# Swapping side chains on a nanobody against a bacterial rhodanese-related sulfurtransferase

Target sequence: MQLIEWMQEWVAKNCNGDWEHNQNFTITTIDNPGWSITVNLVDTDLEEKLFTTIDYDKSETDWYYCRVKNGRFEADGGVRNLVDMIHVFIKWAES

Starting nanobody, numbered sequentially along the chain: DVQLQASGGGSVQAGGSLRLSCVASQNLLRFYILGWYRQVPGSQRERVALILNGRTYYAGSVEGRFTISRDNAKNSIYLQMNNLKPEDSAVYYCRARGSTTYWGQGTQVTVSS

Here is the predicted structure of the unmutated complex.
Amino acid sequence: MQLIEWMQEWVAKNCNGDWEHNQNFTITTIDNPGWSITVNLVDTDLEEKLFTTIDYDKSETDWYYCRVKNGRFEADGGVRNLVDMIHVFIKWAES
Amino acid sequence: DVQLQASGGGSVQAGGSLRLSCVASQNLLRFYILGWYRQVPGSQRERVALILNGRTYYAGSVEGRFTISRDNAKNSIYLQMNNLKPEDSAVYYCRARGSTTYWGQGTQVTVSS
Repeated sequence: MQLIEWMQEWVAKNCNGDWEHNQNFTITTIDNPGWSITVNLVDTDLEEKLFTTIDYDKSETDWYYCRVKNGRFEADGGVRNLVDMIHVFIKWAES
Repeated sequence: DVQLQASGGGSVQAGGSLRLSCVASQNLLRFYILGWYRQVPGSQRERVALILNGRTYYAGSVEGRFTISRDNAKNSIYLQMNNLKPEDSAVYYCRARGSTTYWGQGTQVTVSS
């Protein structure tokens, strides 16, 4: 399944009349340059799922950090690391 | 050009505390990533703590004991180190990353058993 289609279906699965109204899946650029992903996990099947923090920093252009904290999946990474961070989320969600 | 001046290192007994400071020559709001790293002789420099996109990240070995913070009015980054252990002994470097990366010159921390 393509990454975008997977995210679409995961979001659709978690629409329950309440969850989807709070900007609960956000992907944005950041000033470094890079990307940030935030996913609200409250009321989803991932809310109680354990996540091992990822701390990857090879260079100024190849880095990402992923964690779960306060009911949110939070990831930040370099300009070419968006796909890496999406893969981390998908792999975790399917594990 | 940006200069980072690190200070606050020293010698302390295990269980003690130190606070490191890093003063930037320019406004900290220019930088997306602010952090502290450490290096022992013969090893690669390792991340200790980071401020990134309003979030803090810590190495597992220091989480719960160290706190990174910033004071934008003083253009300063801090690392509060509590319950220090001999394995925390290292040269500590501050880092600021925006469009390019700047490093401080380091400050030595030595923890005696």

All structures and binding outcomes here are computed predictions, with no experimental measurement behind them.

## Mutant 1

Do the binder swaps Tyr32 to Arg and Arg97 to Asp disrupt association with the target?

Result: Yes, association is predicted to suffer, so the starting design remains the baseline. In that design, CDR1's Tyr32 rests on target Ile30, Asp31 and Asn32, while CDR3's Arg97 forms a salt bridge with target Asp57 and lies against Glu60. The mutant has no reliable pose. An aspartate facing those acids may be repelled, though either swap could be responsible.

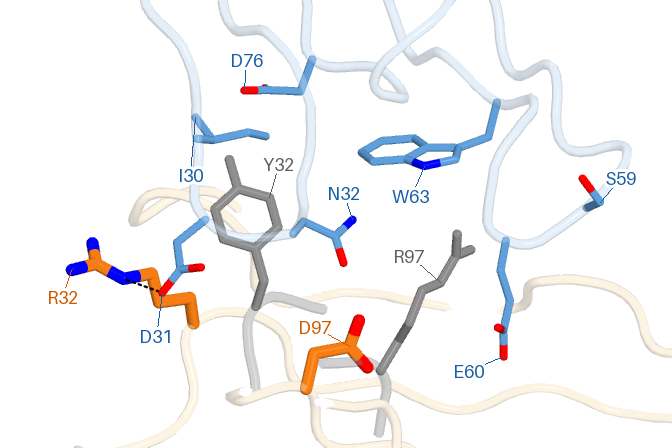
Tyr32 to Arg and Arg97 to Asp near target Ile30, Asp31, Asn32 and Glu60, with old side chains gray, new ones orange and target residues blue. Dashes in these pictures mark polar contacts in a single prediction; the text goes by what most predictions agree on, which may be fewer bonds.

## Mutant 2

Do Tyr57 to Leu and Gly98 to Ile hurt binding?

Result: Yes, they hurt predicted binding, and the baseline stays. Tyr57 in CDR2 lies against target Tyr65 and Arg67 and hydrogen-bonds to Asp76, whereas Gly98 only grazes target Asn32. Leucine has neither ring nor hydroxyl, which may matter, but the mutant's placement is too uncertain to tell.

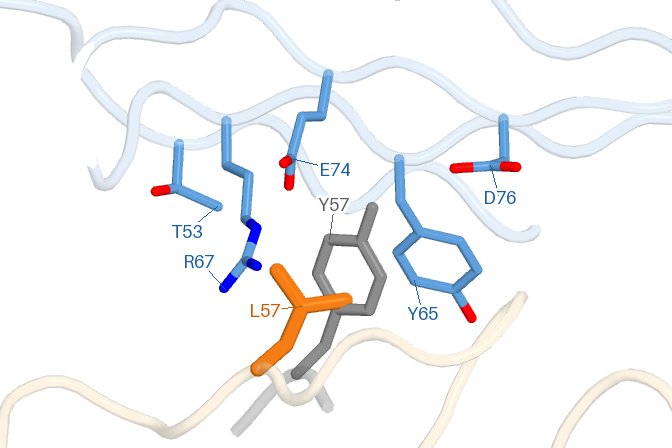
Tyr57 to Leu, with target Tyr65, Arg67 and Asp76.

## Mutant 3

Might the mutant with Leu50 to Ile and Arg97 to Lys be expected to bind more poorly?

Result: No; predicted binding is similar, and the baseline is unchanged. Ile50 in CDR2 touches target Tyr65 as leucine does. Lys97 trades the salt bridge to target Asp57 for one to Glu60, also bonding to that residue's backbone and reaching Trp63. Binder Thr101 loses its packing on Glu60. The exchanges appear to balance.

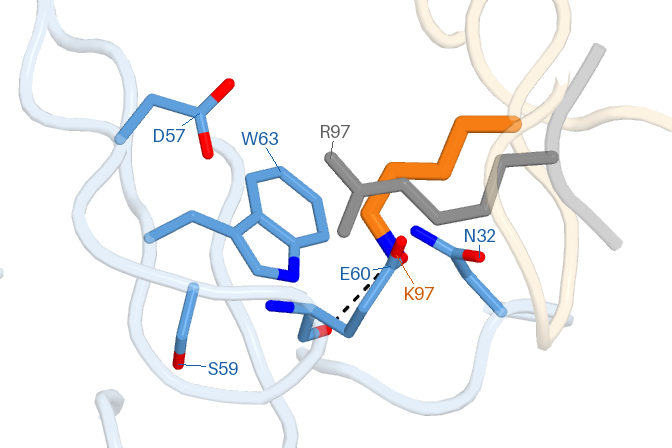
Arg97 to Lys, with target Asp57, Glu60 and Trp63.

## Mutant 4

Do Leu52 to Arg and Arg97 to Ile give better affinity than the baseline has?

Result: No, predicted affinity is poorer, and both are dropped. Leu52 in CDR2 nestles against target Trp63, Tyr65 and Asp76. No dependable pose emerges for the mutant. Arginine may be too long and polar for that partly aromatic spot, and isoleucine cannot keep the salt bridge to target Asp57.

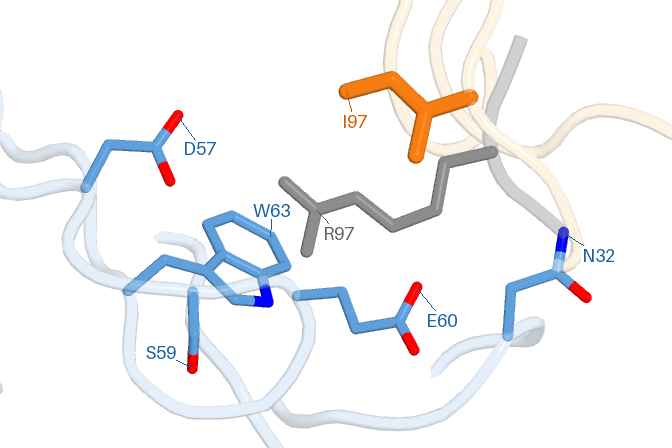
Arg97 to Ile, with target Asp57, Glu60 and Trp63.

## Mutant 5

Would you expect Ile33 to Leu, Leu52 to Ile and Arg55 to Tyr to destabilise the complex?

Result: Yes, the modelled complex is likely destabilised, so the baseline holds. Ile33 in CDR1 contacts target Asn32 and Trp63, and Arg55 in CDR2 pairs with target Glu74 and Asp76. Tyrosine cannot make those salt bridges, but without a trustworthy pose, the subtler changes at 33 and 52 remain suspects too.

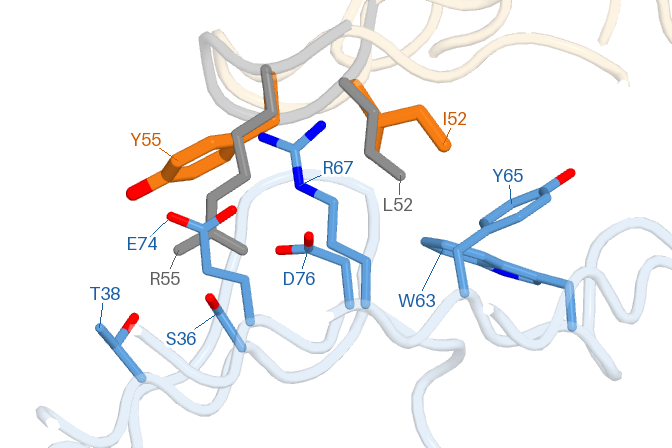
Arg55 to Tyr and Leu52 to Ile, laid onto the baseline's pose beside target Trp63, Tyr65, Glu74 and Asp76.

## Mutant 6

Do Leu52 to Val and Arg55 to Lys strengthen binding?

Result: Yes, predicted binding strengthens, and this becomes the baseline. The smaller Val52 still reaches target Trp63, Tyr65 and Asp76. Lys55 keeps the Asp76 salt bridge and gives up the Glu74 bridge and a hydrogen bond to Thr38, but no longer holds its charge close to target Arg67. Less repulsion may outweigh these losses and a few elsewhere. Binder Tyr57 also gains contact with target Thr53.

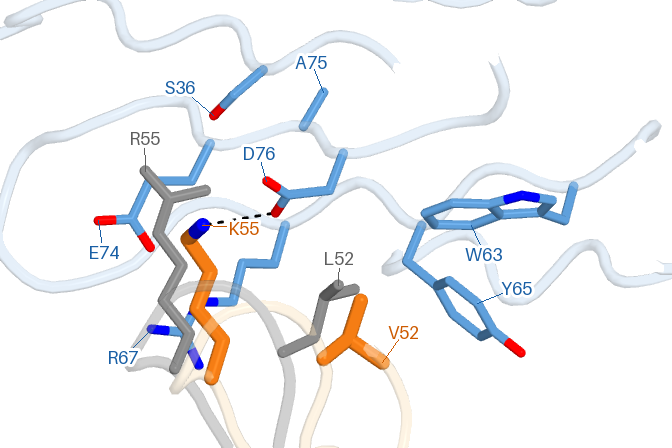
Arg55 to Lys and Leu52 to Val, with target Tyr65, Arg67, Glu74 and Asp76.

## Mutant 7

Do Gly98 to Tyr and Ser99 to Lys disrupt association?

Result: No, they are predicted to promote it, and both join the baseline. The old CDR3 residues hardly meet the target. Tyr98 now leans on target Asp31 and hydrogen-bonds to it, while Lys99 only brushes Asn32 and Glu60. Binder Arg30 gains a salt bridge to Asp31. Engaging that acid plausibly helps, although neither swap is tested alone.

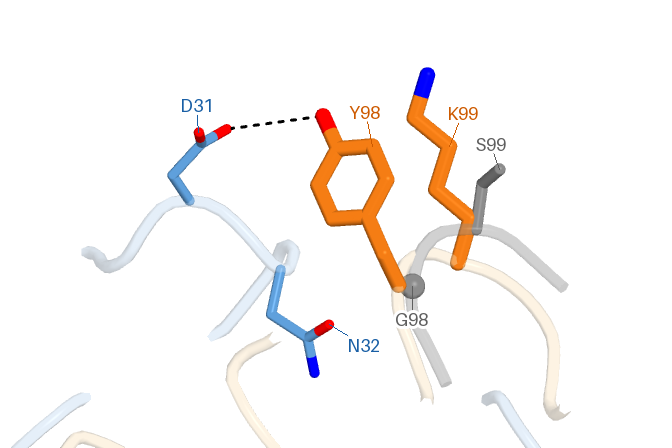
Gly98 to Tyr and Ser99 to Lys, with target Asp31 and Asn32.

## Mutant 8

Do Arg97 to Phe, Thr100 to Lys and Thr101 to Ile hurt binding?

Result: No, they help predicted binding and are carried forward. Phe97 gives up arginine's polar bonds to target Asp57 and Glu60 but still lies against Glu60 and Trp63, where a ring may fit well. Ile101 keeps the backbone bond to Glu60 and replaces threonine's side-chain bond with packing. Lys100, like its predecessor, scarcely makes contact. Elsewhere, binder Tyr37 gains a hydrogen bond to target Asp57, and the backbones of binder Lys99 and target Asn32 link up.

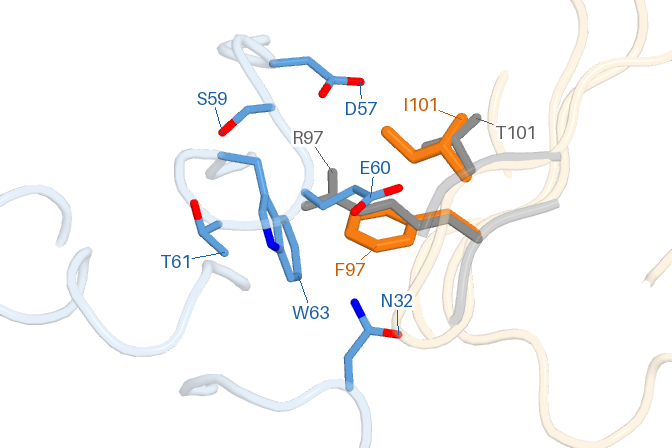
Arg97 to Phe and Thr101 to Ile, with target Asp57, Glu60 and Trp63.

## Mutant 9

Might Tyr32 to Phe with Tyr57 to Arg be expected to bind more poorly?

Result: Yes, much poorer binding is predicted, and the baseline stays. The mutant cannot be placed with confidence. Position 32, against target Ile30 and Asn32, loses only a hydroxyl. Position 57 loses the ring that covers target Thr53, Tyr65 and Arg67 and brings a positive charge toward that arginine, making it the likelier cause.

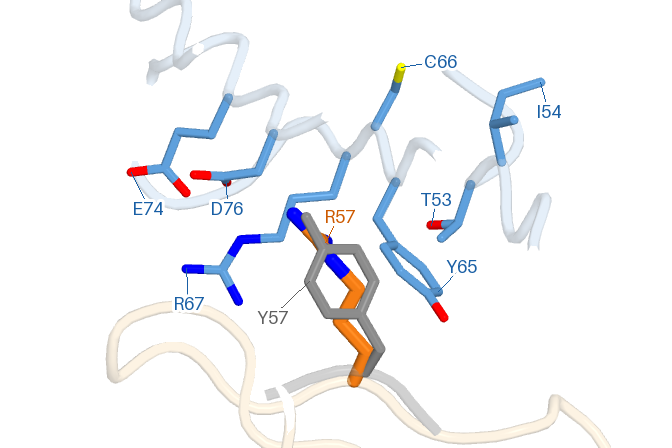
Tyr57 to Arg, laid onto the baseline's pose beside target Thr53, Tyr65 and Arg67.

## Mutant 10

Do Tyr32 to Trp, Tyr98 to His and Ile101 to Lys give better affinity than the baseline has?

Result: Yes, predicted affinity is better, making this the new baseline. Trp32 keeps target Ile30 but lets go of Asn32. His98 shifts from tyrosine's hold on target Asp31 to bonding its backbone and resting on Asn32. Lys101 retains the Glu60 contacts and adds a salt bridge to target Asp57, which loses its bond to binder Tyr37. That charge pairing may contribute to the gain.

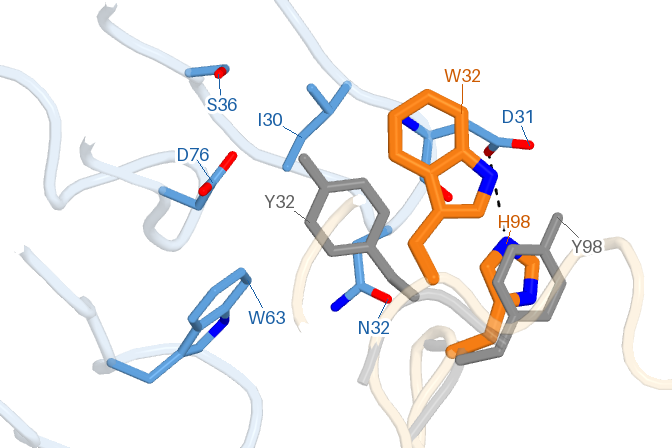
Tyr32 to Trp and Tyr98 to His, with target Ile30, Asp31 and Asn32.

## Mutant 11

Would you expect Trp32 to Met and His98 to Tyr to destabilise the complex?

Result: No, the modelled complex is likely stabilised, and the baseline takes both swaps. Flexible Met32 reaches target Asp31 as well as Ile30. Tyr98 hydrogen-bonds to Asp31 and covers both it and Asn32. Closer packing on this loop seems to make up for binder Arg30 losing its salt bridge to Asp31.

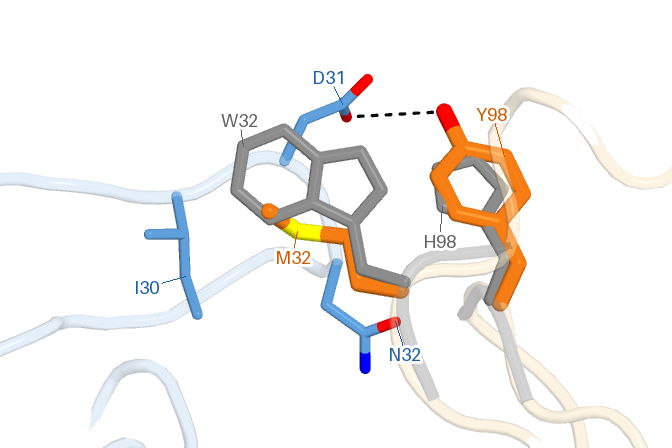
His98 to Tyr and Trp32 to Met, with target Ile30, Asp31 and Asn32.

## Mutant 12

Do Ile33 to Gly, Tyr98 to Arg and Lys99 to Arg strengthen binding?

Result: No, predicted binding gets far weaker, and none is kept. Glycine removes the side chain touching target Trp63, and Arg98 replaces the ring on target Asp31 and Asn32. Either could matter more than the swap at 99, which bonds through its backbone, but there is no credible pose to check.

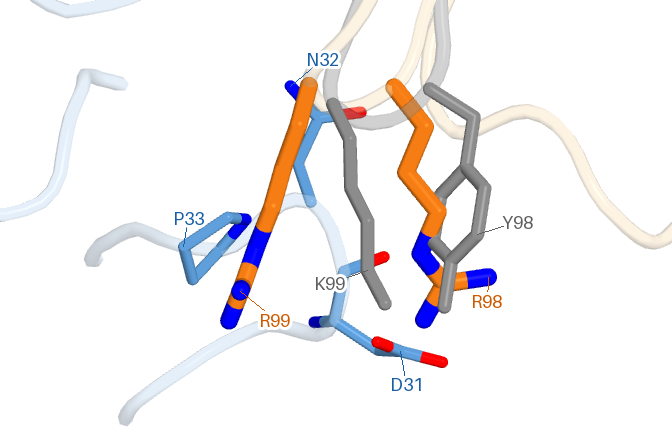
Tyr98 to Arg and Lys99 to Arg, laid onto the baseline's pose beside target Asp31, Asn32 and Pro33.

## Mutant 13

Do Arg95 to His and Phe97 to Ile disrupt association?

Result: Yes, severe disruption is predicted, so the baseline stands. In CDR3, His95 loses arginine's salt bridge to target Asp57 and finds no lasting partner. Ile97 leaves target Glu60 and Trp63 and merely skims Asn32. Binder Lys100 also loses contact with Glu60. Both new side chains seem to fall short, and binder Arg30's renewed bridge to target Asp31 does not compensate.

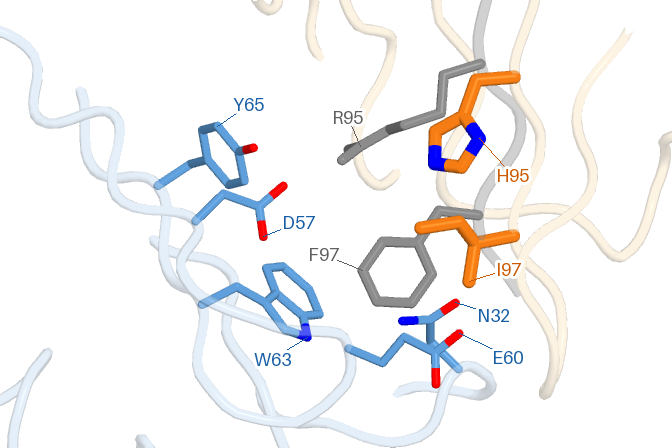
Phe97 to Ile and Arg95 to His, with target Asp57, Glu60 and Trp63.

## Mutant 14

Do Leu50 to Phe and Arg95 to Tyr hurt binding?

Result: Yes, predicted binding suffers, and the swaps are discarded. Though larger than leucine, Phe50 fails to hold target Tyr65. Uncharged Tyr95 only grazes target Asp57. Framework Arg47 of the binder picks up a salt bridge to that acid, apparently too little to offset the losses.

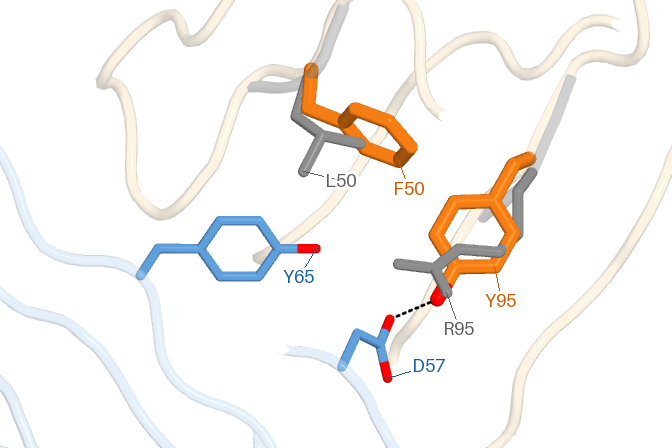
Leu50 to Phe and Arg95 to Tyr, with target Asp57 and Tyr65.

## Mutant 15

Might the mutant with Leu50 to Thr, Phe97 to Tyr and Tyr98 to Phe be expected to bind more poorly?

Result: Yes, predicted binding is far poorer, leaving the baseline in place. The shorter Thr50 hardly reaches target Tyr65, and Phe98 keeps its packing but cannot supply the hydroxyl bond to target Asp31. These losses may outweigh Tyr97's added contact with target Asn32 and bond to the Glu60 backbone.

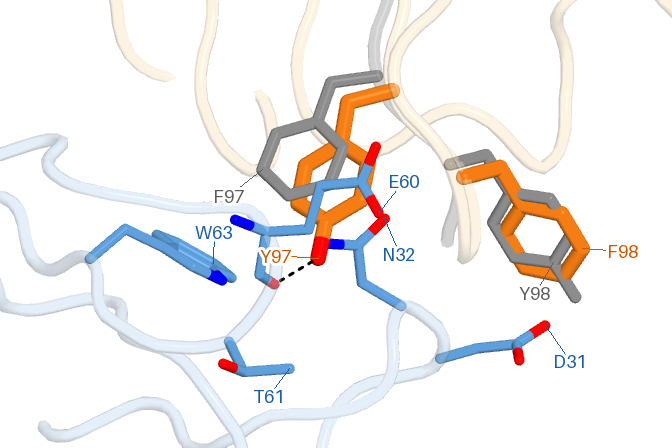
Phe97 to Tyr and Tyr98 to Phe, with target Asp31, Asn32, Glu60 and Trp63.

## Mutant 16

Do Lys55 to Arg and Phe97 to Arg give better affinity than the baseline has?

Result: No, predicted affinity is much poorer, and the baseline is retained. Arg55 adds a salt bridge to target Glu74 but brings its charge near target Arg67 and Arg72. Arg97 keeps the packing on target Glu60 and Trp63, bridges to Asp57 and bonds to the Ser59 and Glu60 backbones. Repulsion at 55 would fit mutant 6, but the contacts alone do not explain so large a drop.

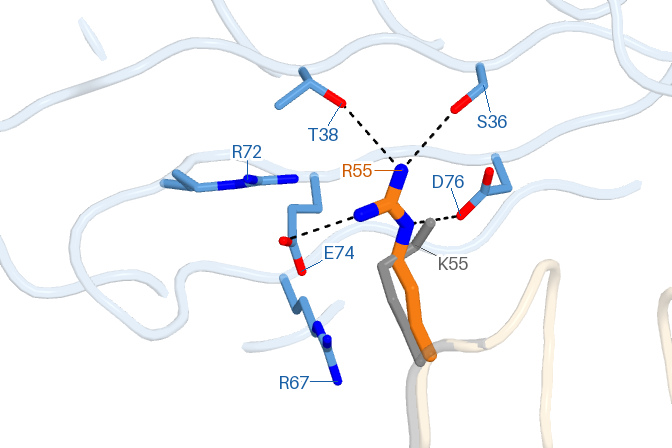
Lys55 to Arg, with target Arg67, Arg72, Glu74 and Asp76.

## Mutant 17

Would you expect Asn53 to Val and Phe97 to Ile to destabilise the complex?

Result: Yes, the model points to strong destabilisation, and neither swap is adopted. Asn53 in CDR2 touches and hydrogen-bonds to target Asp76, a bond valine's side chain cannot form. No pose is convincing, and since Ile97 also appears in the weaker mutants 4 and 13, valine's share is unclear.

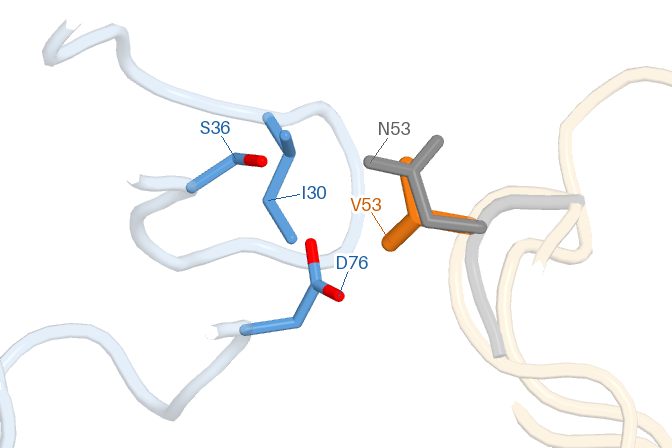
Asn53 to Val, with target Ile30, Ser36 and Asp76.

## Mutant 18

Do Leu50 to Tyr and Tyr57 to Ser strengthen binding?

Result: No, predicted binding weakens sharply, and the baseline stays. Both original residues rest on target Tyr65. Serine is probably too small to cover that ring along with target Thr53 and Arg67, while Tyr50 may fit badly, as Phe50 seems to. The mutant's position on the target is uncertain.

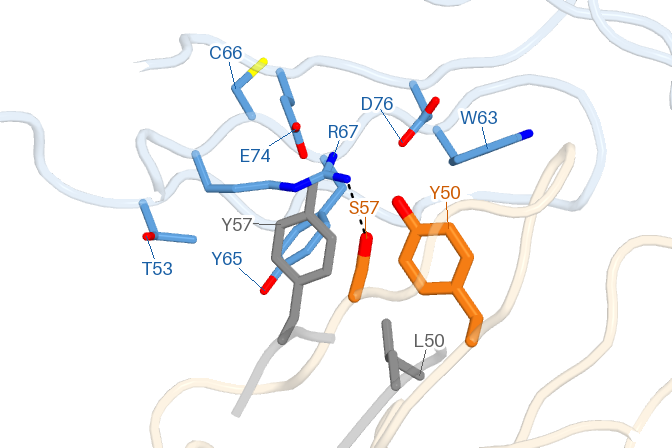
Tyr57 to Ser and Leu50 to Tyr, with target Thr53, Tyr65 and Arg67.

## What this target wants from a binder

The best design is mutant 11, which builds on mutants 6, 7, 8 and 10. It has a confidently modelled interface and is predicted to bind far better than the start.

Its sequence: DVQLQASGGGSVQAGGSLRLSCVASQNLLRFMILGWYRQVPGSQRERVALIVNGKTYYAGSVEGRFTISRDNAKNSIYLQMNNLKPEDSAVYYCRAFYKKKYWGQGTQVTVSS

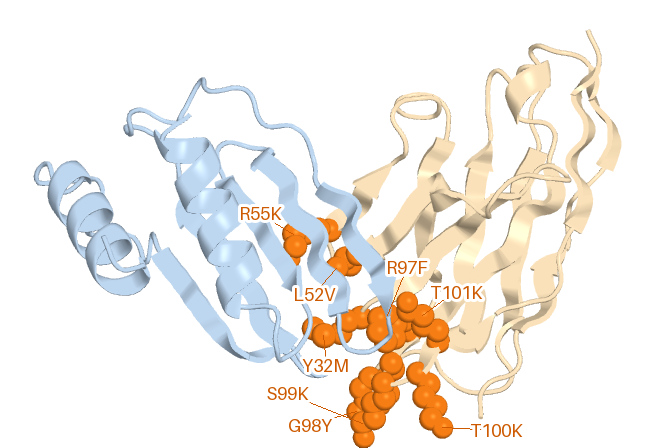
The whole final complex, with the target pale blue, the binder pale orange and side chains that differ from the start as orange spheres.

Because swaps come in groups, single-position preferences are inferences. Along the target's acidic stretch, the predictions favor long, positive side chains: binder Arg47 at Asp55, and Arg95 and Lys101 at Asp57. Beside these they favor Phe97 against target Glu60 and Trp63, with Ile33 also on that tryptophan.

Around target Tyr65, they favor aliphatic residues, Leu or Ile at binder position 50 and Val at 52, together with the ring of Tyr57. Binder Asn53 and Lys55 offer polar partners to target Asp76. On the target loop at Ile30, Asp31 and Asn32, the favored pair is flexible Met32 and Tyr98, which both packs and donates a hydrogen bond.

The predictions argue against replacing binder Tyr57 or Arg95, putting a ring at 50 or isoleucine at 97, and crowding positive charge against target Arg67 and Arg72, even when doing so adds a salt bridge.